Target, a sugar phosphate isomerase/epimerase from Novosphingobium: MEPDALDRLAIEFICAFGMPPVDFVRMATSLDVSRIGMAPAPITDNPHGFPAWDLRQDPALVRDMKAALGDSGISLAQGEGFLIMPGLEIADSEPLLDIFVELGAPMVNAVSLEQDRPRAIGQFAKLAEMAEARGMNATLEFMPLMWPATIVEADAFVIESSAANGKLMLDAMHLYRSGGSEADLAAIDPAHIGYAQLCDVPMPEGCAPPPPEQMGSYGEEARQERRRPGDGDLPLDRFLAAVPRDVTIGLETPIFSKAKAGVAPIDAIRPCVEAALSLLAALD
Starting binder: MSEEIEEFFEELLELLDEDEVDEELEDLLREAIRQLAMFEFLLGIIEVAGKNGLVDGKEFESFKRDLLQDFEDLKKEFRKRRKKR

Backbone model:
């Protein structure tokens, strides 16, 4: 049974540039979107001047967010903020998993900044083990300039981890900017796809990896300056057609230039939600 | 510190645009640019993570220090290889 486009779409927290959690739940309700991605604390610059908050340091805020989710019928689609990097032990993130359990997340997402490949795989395996004990999947997000950089490398990474609940997080920007295609995605076992993120970005003519002059800005673009679906060059109709139909689509469209210009978060996000729903509706 | 990274980036891009870049120099430049982009990407992520408390202050400073050392090592290796050609 295929979910409706509204039931499939989530709004990723990065879109809101650090909006406090209860406000973010209320905004999703106002956008008629039933699912959200969530981080434990802001993961961008703060162009809107929101007050500081941290779910890890504020049990009352966790309770307030849980109540807001229950009252609105909004659910978490994924929890993020898990970093694999030198000098960190992913096992120390176990309390964050417990926060996401309380908030009802079905999966958590990790990014690896670790150059030691066996260590990166081992840390992901540990995260997946802790997530499995809590009834959750763990996803790994690949991106250019890092390892794993491509969907093929990321699938091999997760297979090597031996984590049955380990899956891929597919960001459309990262798939195409790493030289991948919807054909590469279609060749992956659909059971390995845990979550997909929708955005748009420019694609310089004929260049799969970013051209040299744009490589230094990739991280800033990814974190803060995505485009509304349809405003860039990604083949999003083919992307969505290749993503398994039971996989959640998280809208990841932070647009810092609009936030800096004073556009309210809901006004920046609504056109992106509308574009995403139109693309999802066209799949049928 | 980002000024030093940006200056080196500009140096590499200027060399890449020169009329008489042979294949061996072009490969060296593109690899150096890729590594430099990786350092800037990692620094950007870790600075946001440190600012927002996603990483402890000591772990943030240790990782940042190691990245800046890798950047200095890249500059030395690039200049060493360029002299050999």
């Amino acid at each position: 049974m295929e979910p409706d486009a509204l039931d499939r779409l989530a709004i990723e927290f990065i879109c809101a540039f650090g909006m406090p959690p209860v406000d973010f739940v209320r905004m999703a309700t106002s956008l008629d979107v039933s699912r959200i991605g969530m981080a434990p604390a802001p993961i961008t610059d703060n162009p809107h001047g929101f007050p500081a908050w941290d779910l890890r340091q504020d049990p009352a805020l966790v309770r307030d967010m849980k109540a807001a989710l229950g009252d609105s019928g909004i659910s978490l689609a994924q929890g993020e903020g898990f970093l694999i990097m030198p000098g960190l032990e992913i096992a120390d993130s176990e309390p964050l998993l417990d926060i996401f359990v309380e908030l009802g997340a079905p999966m958590v997402n990790a990014v690896s900044l670790e150059q030691d490949r066996p260590r990166a795989i081992g840390q992901f395996a540990k995260l997946a083990e802790m997530a499995e004990a809590r009834g959750m999947n763990a996803t790994l997000e690949f991106m250019p300039l890092m390892w794993p950089a491509t969907i093929v490398e990321a699938d091999a990474f997760v297979i090597e981890s031996s984590a049955a609940n380990g899956k891929l997080m597919l960001d459309a920007m990262h798939l195409y900017r790493s030289g991948g295609s919807e054909a590469d995605l279609a060749a992956i076992d659909p059971a390995h796809i845990g979550y997909a993120q929708l955005c748009d970005v420019p694609m310089p003519e004929g260049c799969a990896p970013p051209p040299p002059e744009q490589m230094g800005s990739y991280g800033e673009e990814a974190r803060q300056e995505r485009r509304r679906p349809g405003d860039g060059d990604l083949p999003l109709d083919r992307f969505l057609a290749a993503v398994p139909r039971d996989v959640t689509i998280g809208l990841e469209t932070p647009i810092f230039s609009k936030a800096k210009a004073g556009v309210a978060p809901i006004d920046a996000i609504r056109p992106c939600v509308e574009a995403a729903l139109s693309l999802l509706a066209a799949l049928d | 510190m980002s000024e030093e990274i940006e200056e080196f980036f500009e140096e590499l891009l200027e060399l890449l645009d020169e009329d008489e870049v042979d294949e061996e120099l072009e490969d060296l430049l593109r690899e150096a640019i890729r590594q430099l982009a990786m350092f800037e990407f990692l620094l950007g992520i870790i600075e946001v993570a440190g600012k927002n408390g996603l990483v402890d202050g000591k772990e943030f400073e240790s990782f940042k220090r190691d990245l800046l050392q890798d950047f200095e090592d890249l500059k030395k290796e690039f200049r060493k290889r360029r002299k050999k050609r």

Both the complexes and the binding effects described here were computed, not measured, and any of them could be wrong.

The first mutant carried three swaps in the starting binder, which served as the first parent sequence: A37D and V48A in helix 2, and F63Y in helix 3. Predicted binding was reduced, so the parent sequence stayed as it was. In the parent, the binder's A37 lay against the target's L145 and M215, V48 touched the target's I43 and T44, and F63 rested on the target's M85 and P86. The mutant's complex could not be modelled with confidence, so its new contacts cannot be read. Placing a charged aspartate beside the nonpolar L145 and M215 is a plausible cause, but with three swaps made together none can be singled out.

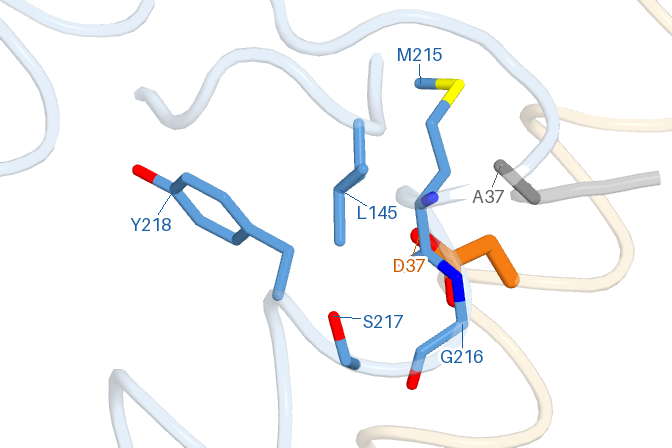
Close-up of A37D, with the old side chain in gray, the new one in orange and the target's residues, including L145 and M215, in blue. Each close-up shows one of several predicted models, with close polar atoms joined by dashes; the text goes by what most predictions agree on, which may be fewer bonds.

The next mutant held a single swap in helix 1, F9Y. This also reduced predicted binding, and the parent sequence was kept. The binder's F9 had been in contact with the target's G216. Tyrosine keeps the aromatic ring and adds a polar hydroxyl, a small change on paper. No trustworthy placement came out of the modelling, so the contacts of Y9 are unknown. One possible reading is that the added hydroxyl was poorly accommodated near G216.

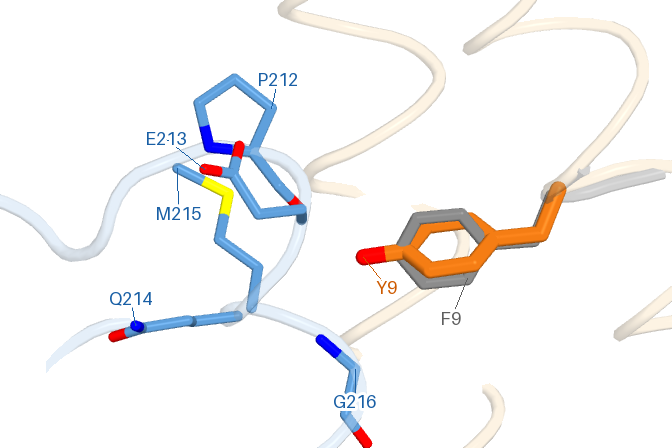
Close-up of F9Y, with the variant laid onto the earlier design's pose, near the target's E213, M215 and G216.

N52T came next, near the end of helix 2. Predicted binding was unchanged, and the parent sequence was not replaced. The side chain of the binder's N52 had hydrogen-bonded to the backbone of the target's P42 and also packed against that residue. T52 gave up both contacts, touched the target's A41 instead, and made a hydrogen bond from its own backbone to the target's R56. Threonine is also small and polar, and the new contacts may simply have made up for the old ones.

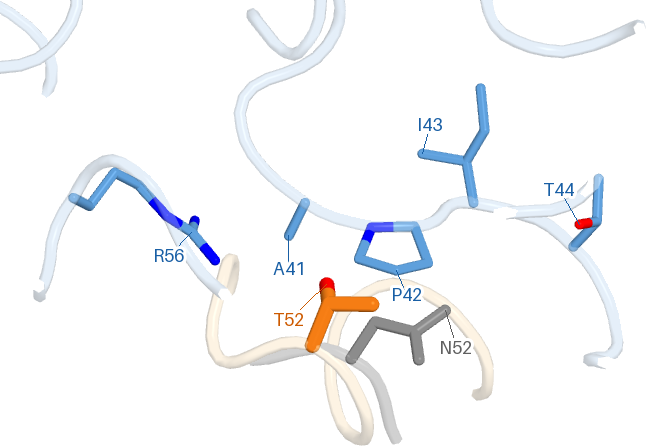
Close-up of N52T beside the target's A41, P42 and R56.

In helix 1, the swap L13K replaced a greasy side chain with a long, positively charged one. Predicted binding was reduced, and the parent sequence carried on. The binder's L13 had packed against the target's P212 and E213. A lysine might be expected to welcome the negative charge of E213, yet the model gave no reliable position for the complex, and no such pairing can be claimed. The likelier inference is that losing a nonpolar side chain next to P212 cost more than any attraction of charges returned.

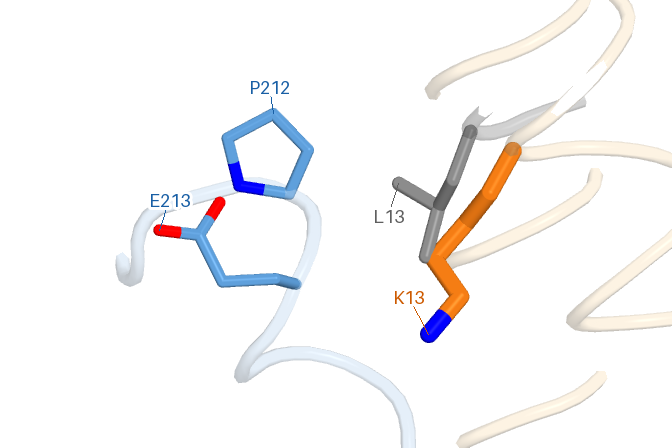
Close-up of L13K, with the variant laid onto the earlier design's pose, near the target's P212 and E213.

A49L enlarged a small side chain in helix 2. The mutant's predicted binding was unchanged, so this swap was not carried forward. The binder's A49 had only grazed the target's L83, whereas L49 packed properly against it. Elsewhere, the binder's F41 lost its contact with the target's L145. The gain of one nonpolar contact and the loss of another may have roughly cancelled.

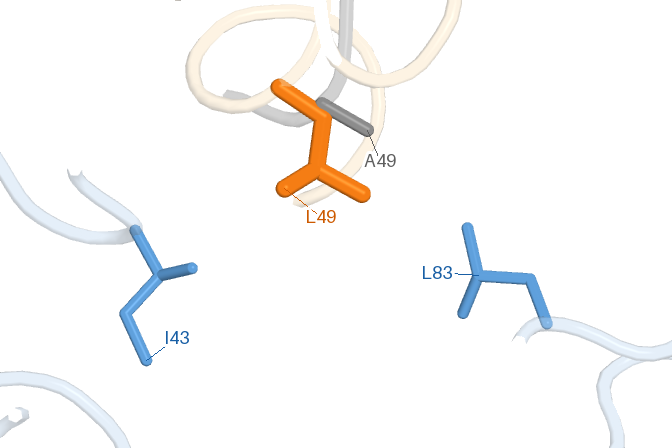
Close-up of A49L beside the target's I43 and L83.

A37F returned to helix 2 and to a position already altered in the triple mutant, this time on its own. Predicted binding was reduced, and the parent sequence stayed in place. The binder's A37 was a small residue set against the target's L145 and M215. Phenylalanine is nonpolar, as those neighbors are, but far bulkier than alanine. The complex was again not modelled with confidence, so a clash cannot be seen directly. Size is the natural suspect, since polarity cannot be blamed here.

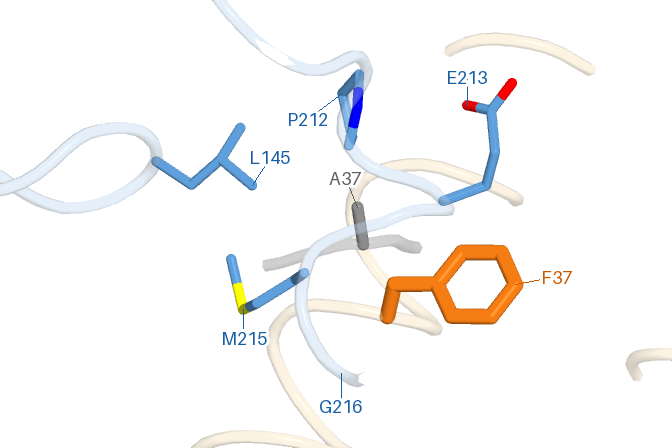
Close-up of A37F near the target's L145, M215 and G216.

The swap E59Y exchanged a charged residue in helix 3 for an aromatic one. Predicted binding was improved by a large margin, and Y59 became part of the parent sequence. The binder's E59 had done little more than brush the target's G87 and L88. Y59 packed against the target's M85 and L88, and its side chain hydrogen-bonded to the backbone of P86. The binder's I46 and V55 lost their contacts with M85 in the process. Tyrosine probably suits this patch because its ring can cover nonpolar side chains while its hydroxyl satisfies a polar backbone group.

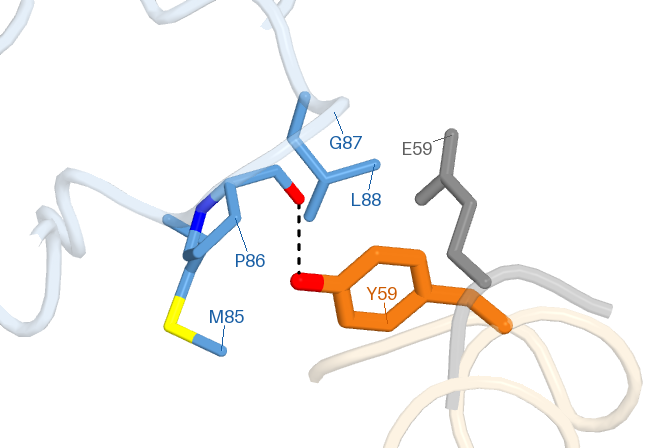
Close-up of E59Y beside the target's M85, P86 and L88.

With Y59 in place, L54F was made in the loop that follows helix 2. Predicted binding was improved again, plainly though less dramatically, and F54 joined the parent sequence. The binder's L54 had made only light contact with the target's P40, I43 and R56. F54 packed firmly against all three and reached the target's A41 and G81 as well. The larger aromatic side chain seems to have filled space that leucine left open.

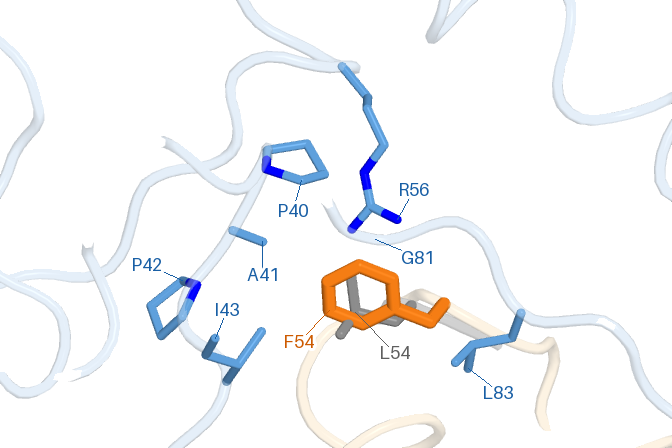
Close-up of L54F among the target's P40, A41, I43, R56 and G81.

F54W kept an aromatic ring at the same loop position but made it larger. Predicted binding was strongly reduced, and the parent sequence kept F54. The binder's W54 still packed against the target's P40, I43, R56 and G81, losing only the contact with A41. That small loss does not account for so large a drop. Tryptophan may be too big for the site, but the contacts alone do not show it.

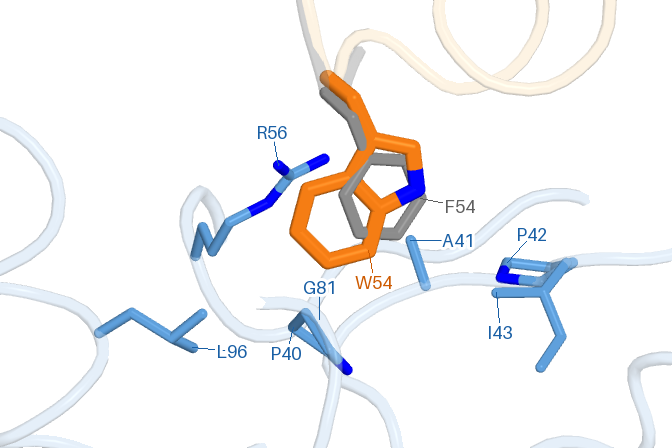
Close-up of F54W among the target's P40, I43, R56 and G81.

F54I tested a smaller, branched side chain there. Predicted binding was again strongly reduced, and F54 remained. The binder's I54 made only slight contact with the target's P42, I43, R56, G81 and L83. Farther along the interface, the binder's I33 lost its contact with the target's M215, and M38 lost its contact with M146. Isoleucine is nonpolar but has no flat ring and less bulk than phenylalanine, which probably left the site poorly filled.

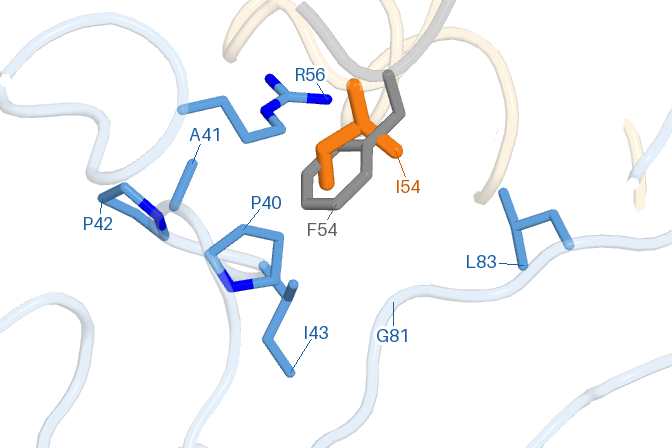
Close-up of F54I among the target's P40, I43, R56, G81 and L83.

Another mutant combined three swaps in helix 2: I33F, M38K and G44D. Predicted binding was improved, and all three entered the parent sequence. The binder's I33 had packed against the target's P212 and M215; F33 packed against P212 and E213. M38 had rested on the target's M146, while K38 formed a hydrogen bond to Q115. G44 had scarcely met the target's R223, whereas D44 formed a salt bridge with it and also packed against G219. Around them, the binder's R30 gained contact with the target's P212, E40 with G216 and F41 with L145, while F9 lost G216 and both L13 and L16 lost P212. The pairing of opposite charges between D44 and R223 is an appealing explanation, but the swaps came together and the gain cannot be assigned to any one of them.

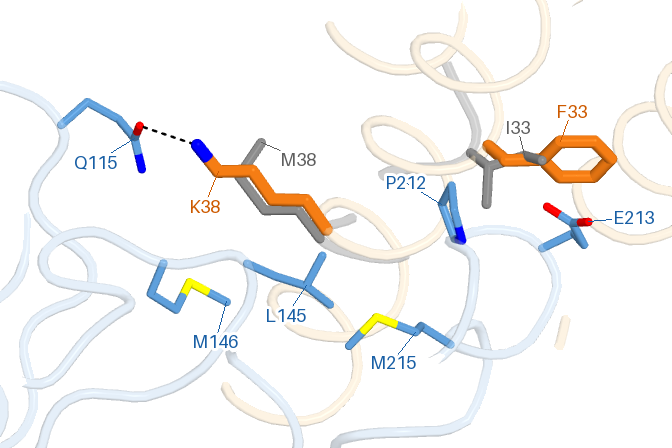
Close-up of I33F and M38K near the target's Q115, M146, P212 and E213.

N52S revisited the end of helix 2 in this newer background. Predicted binding was unchanged, and N52 was retained. In the parent, the side chain of the binder's N52 hydrogen-bonded to the backbone of the target's P42 and packed against it, while its own backbone hydrogen-bonded to R56. S52 kept both hydrogen bonds and lost only the packing. Nearby, the binder's F54 traded contact with the target's A41 for contact with L83. Serine is small and polar too, and the hydrogen bonds it preserved may explain why little changed.

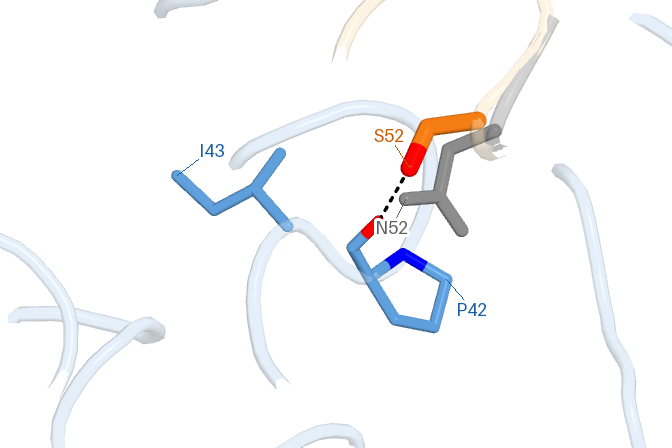
Close-up of N52S beside the target's P42 and I43.

L42R put a long, charged side chain in the middle of helix 2. Predicted binding was unchanged, leaving L42 in the parent sequence. The binder's L42 had packed against the target's L113 and M146. R42 stayed against M146, and its side chain hydrogen-bonded to the backbone of L145. The binder's K38 gained contact with L145 and F63 with L113, while N52 no longer packed against P42. Arginine's long chain can lie along nonpolar residues while its charged end bonds elsewhere, which may be why the swap was tolerated.

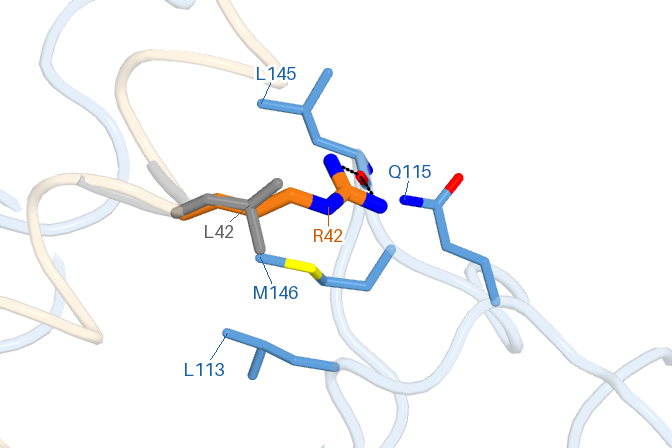
Close-up of L42R near the target's L113, L145 and M146.

D44P replaced the acid that had arrived with the second triple mutant. Predicted binding was strongly reduced, and D44 stayed. The binder's D44 had held its salt bridge to the target's R223 and packed against G219; P44 only skimmed R223. The binder's I45 also lost the target's L113, V48 lost R223 and N52 lost its packing on P42, against a single new contact between V55 and L88. Proline carries no charge and fits poorly within a helix, so the swap probably harmed both the salt bridge and the helix around it.

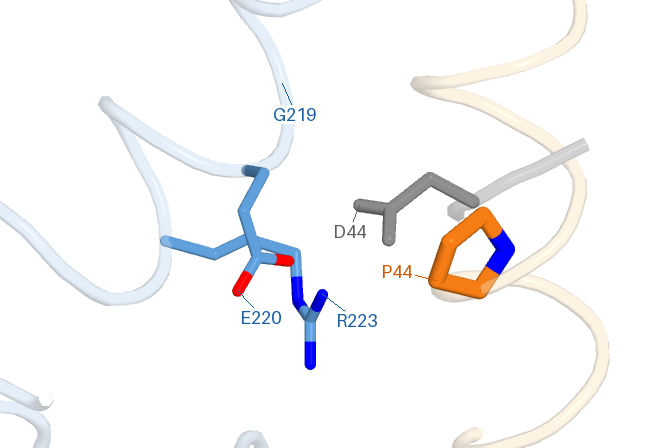
Close-up of D44P near the target's G219, E220 and R223.

L42M then exchanged one flexible nonpolar side chain for another. Predicted binding was unchanged, and the parent sequence kept L42. The binder's M42 packed against the same two target residues as leucine had, L113 and M146. Similar size and polarity are probably enough to explain the even result.

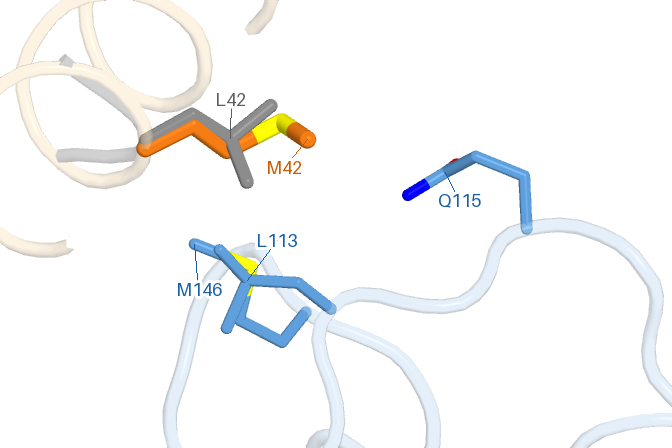
Close-up of L42M beside the target's L113, Q115 and M146.

The overall best was therefore the parent sequence that carried E59Y, L54F, I33F, M38K and G44D, with predicted binding much improved over the starting binder.

Final design: MSEEIEEFFEELLELLDEDEVDEELEDLLREAFRQLAKFEFLLDIIEVAGKNGFVDGKYFESFKRDLLQDFEDLKKEFRKRRKKR

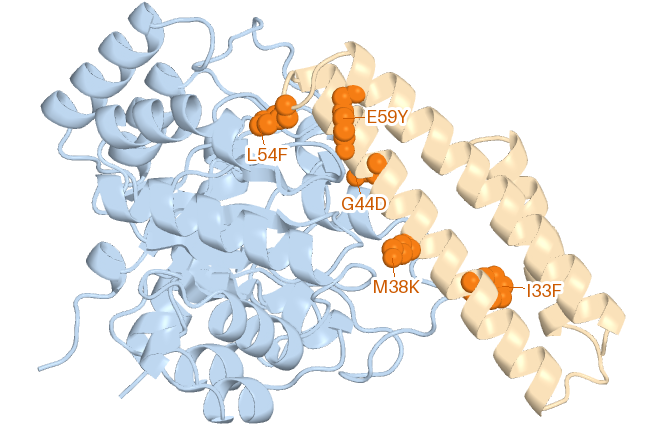
The whole final complex, with the target in pale blue, the binder in pale orange and the side chains that differ from the start shown as orange spheres.

Taken together, the predictions favor a binder that covers this target's nonpolar loops with well-sized side chains and places polar groups only where they find a partner. The clearest anchor is position 59, where tyrosine covers the target's M85, P86 and L88 and bonds to the backbone of P86. Position 54 favors phenylalanine among the target's P40, A41, I43, R56 and G81: leucine did less well, and both tryptophan and isoleucine are best avoided.

Position 44 appears to want an acid facing the target's R223. That rests on a gain shared with two other swaps and on the harm done by proline, which may also have disturbed the helix. Phenylalanine at 33, near P212 and E213, and lysine at 38, near Q115, belong to the same shared gain, so their separate worth remains open.

Elsewhere the predictions favor restraint. Position 37 should stay small beside L145 and M215, since phenylalanine reduced predicted binding and aspartate was part of a mutant that fared worse. In helix 1, phenylalanine at 9 was preferred to tyrosine, and leucine at 13 to lysine. Position 52 accepts small polar residues, whether asparagine, serine or threonine, and position 42 accepts leucine, methionine or arginine against M146. Filling position 49 with leucine brought no net gain. What to avoid, then, is bulk at 37, a poorly fitting side chain at 54, proline at 44, and a charge at 13, where it displaces a nonpolar contact.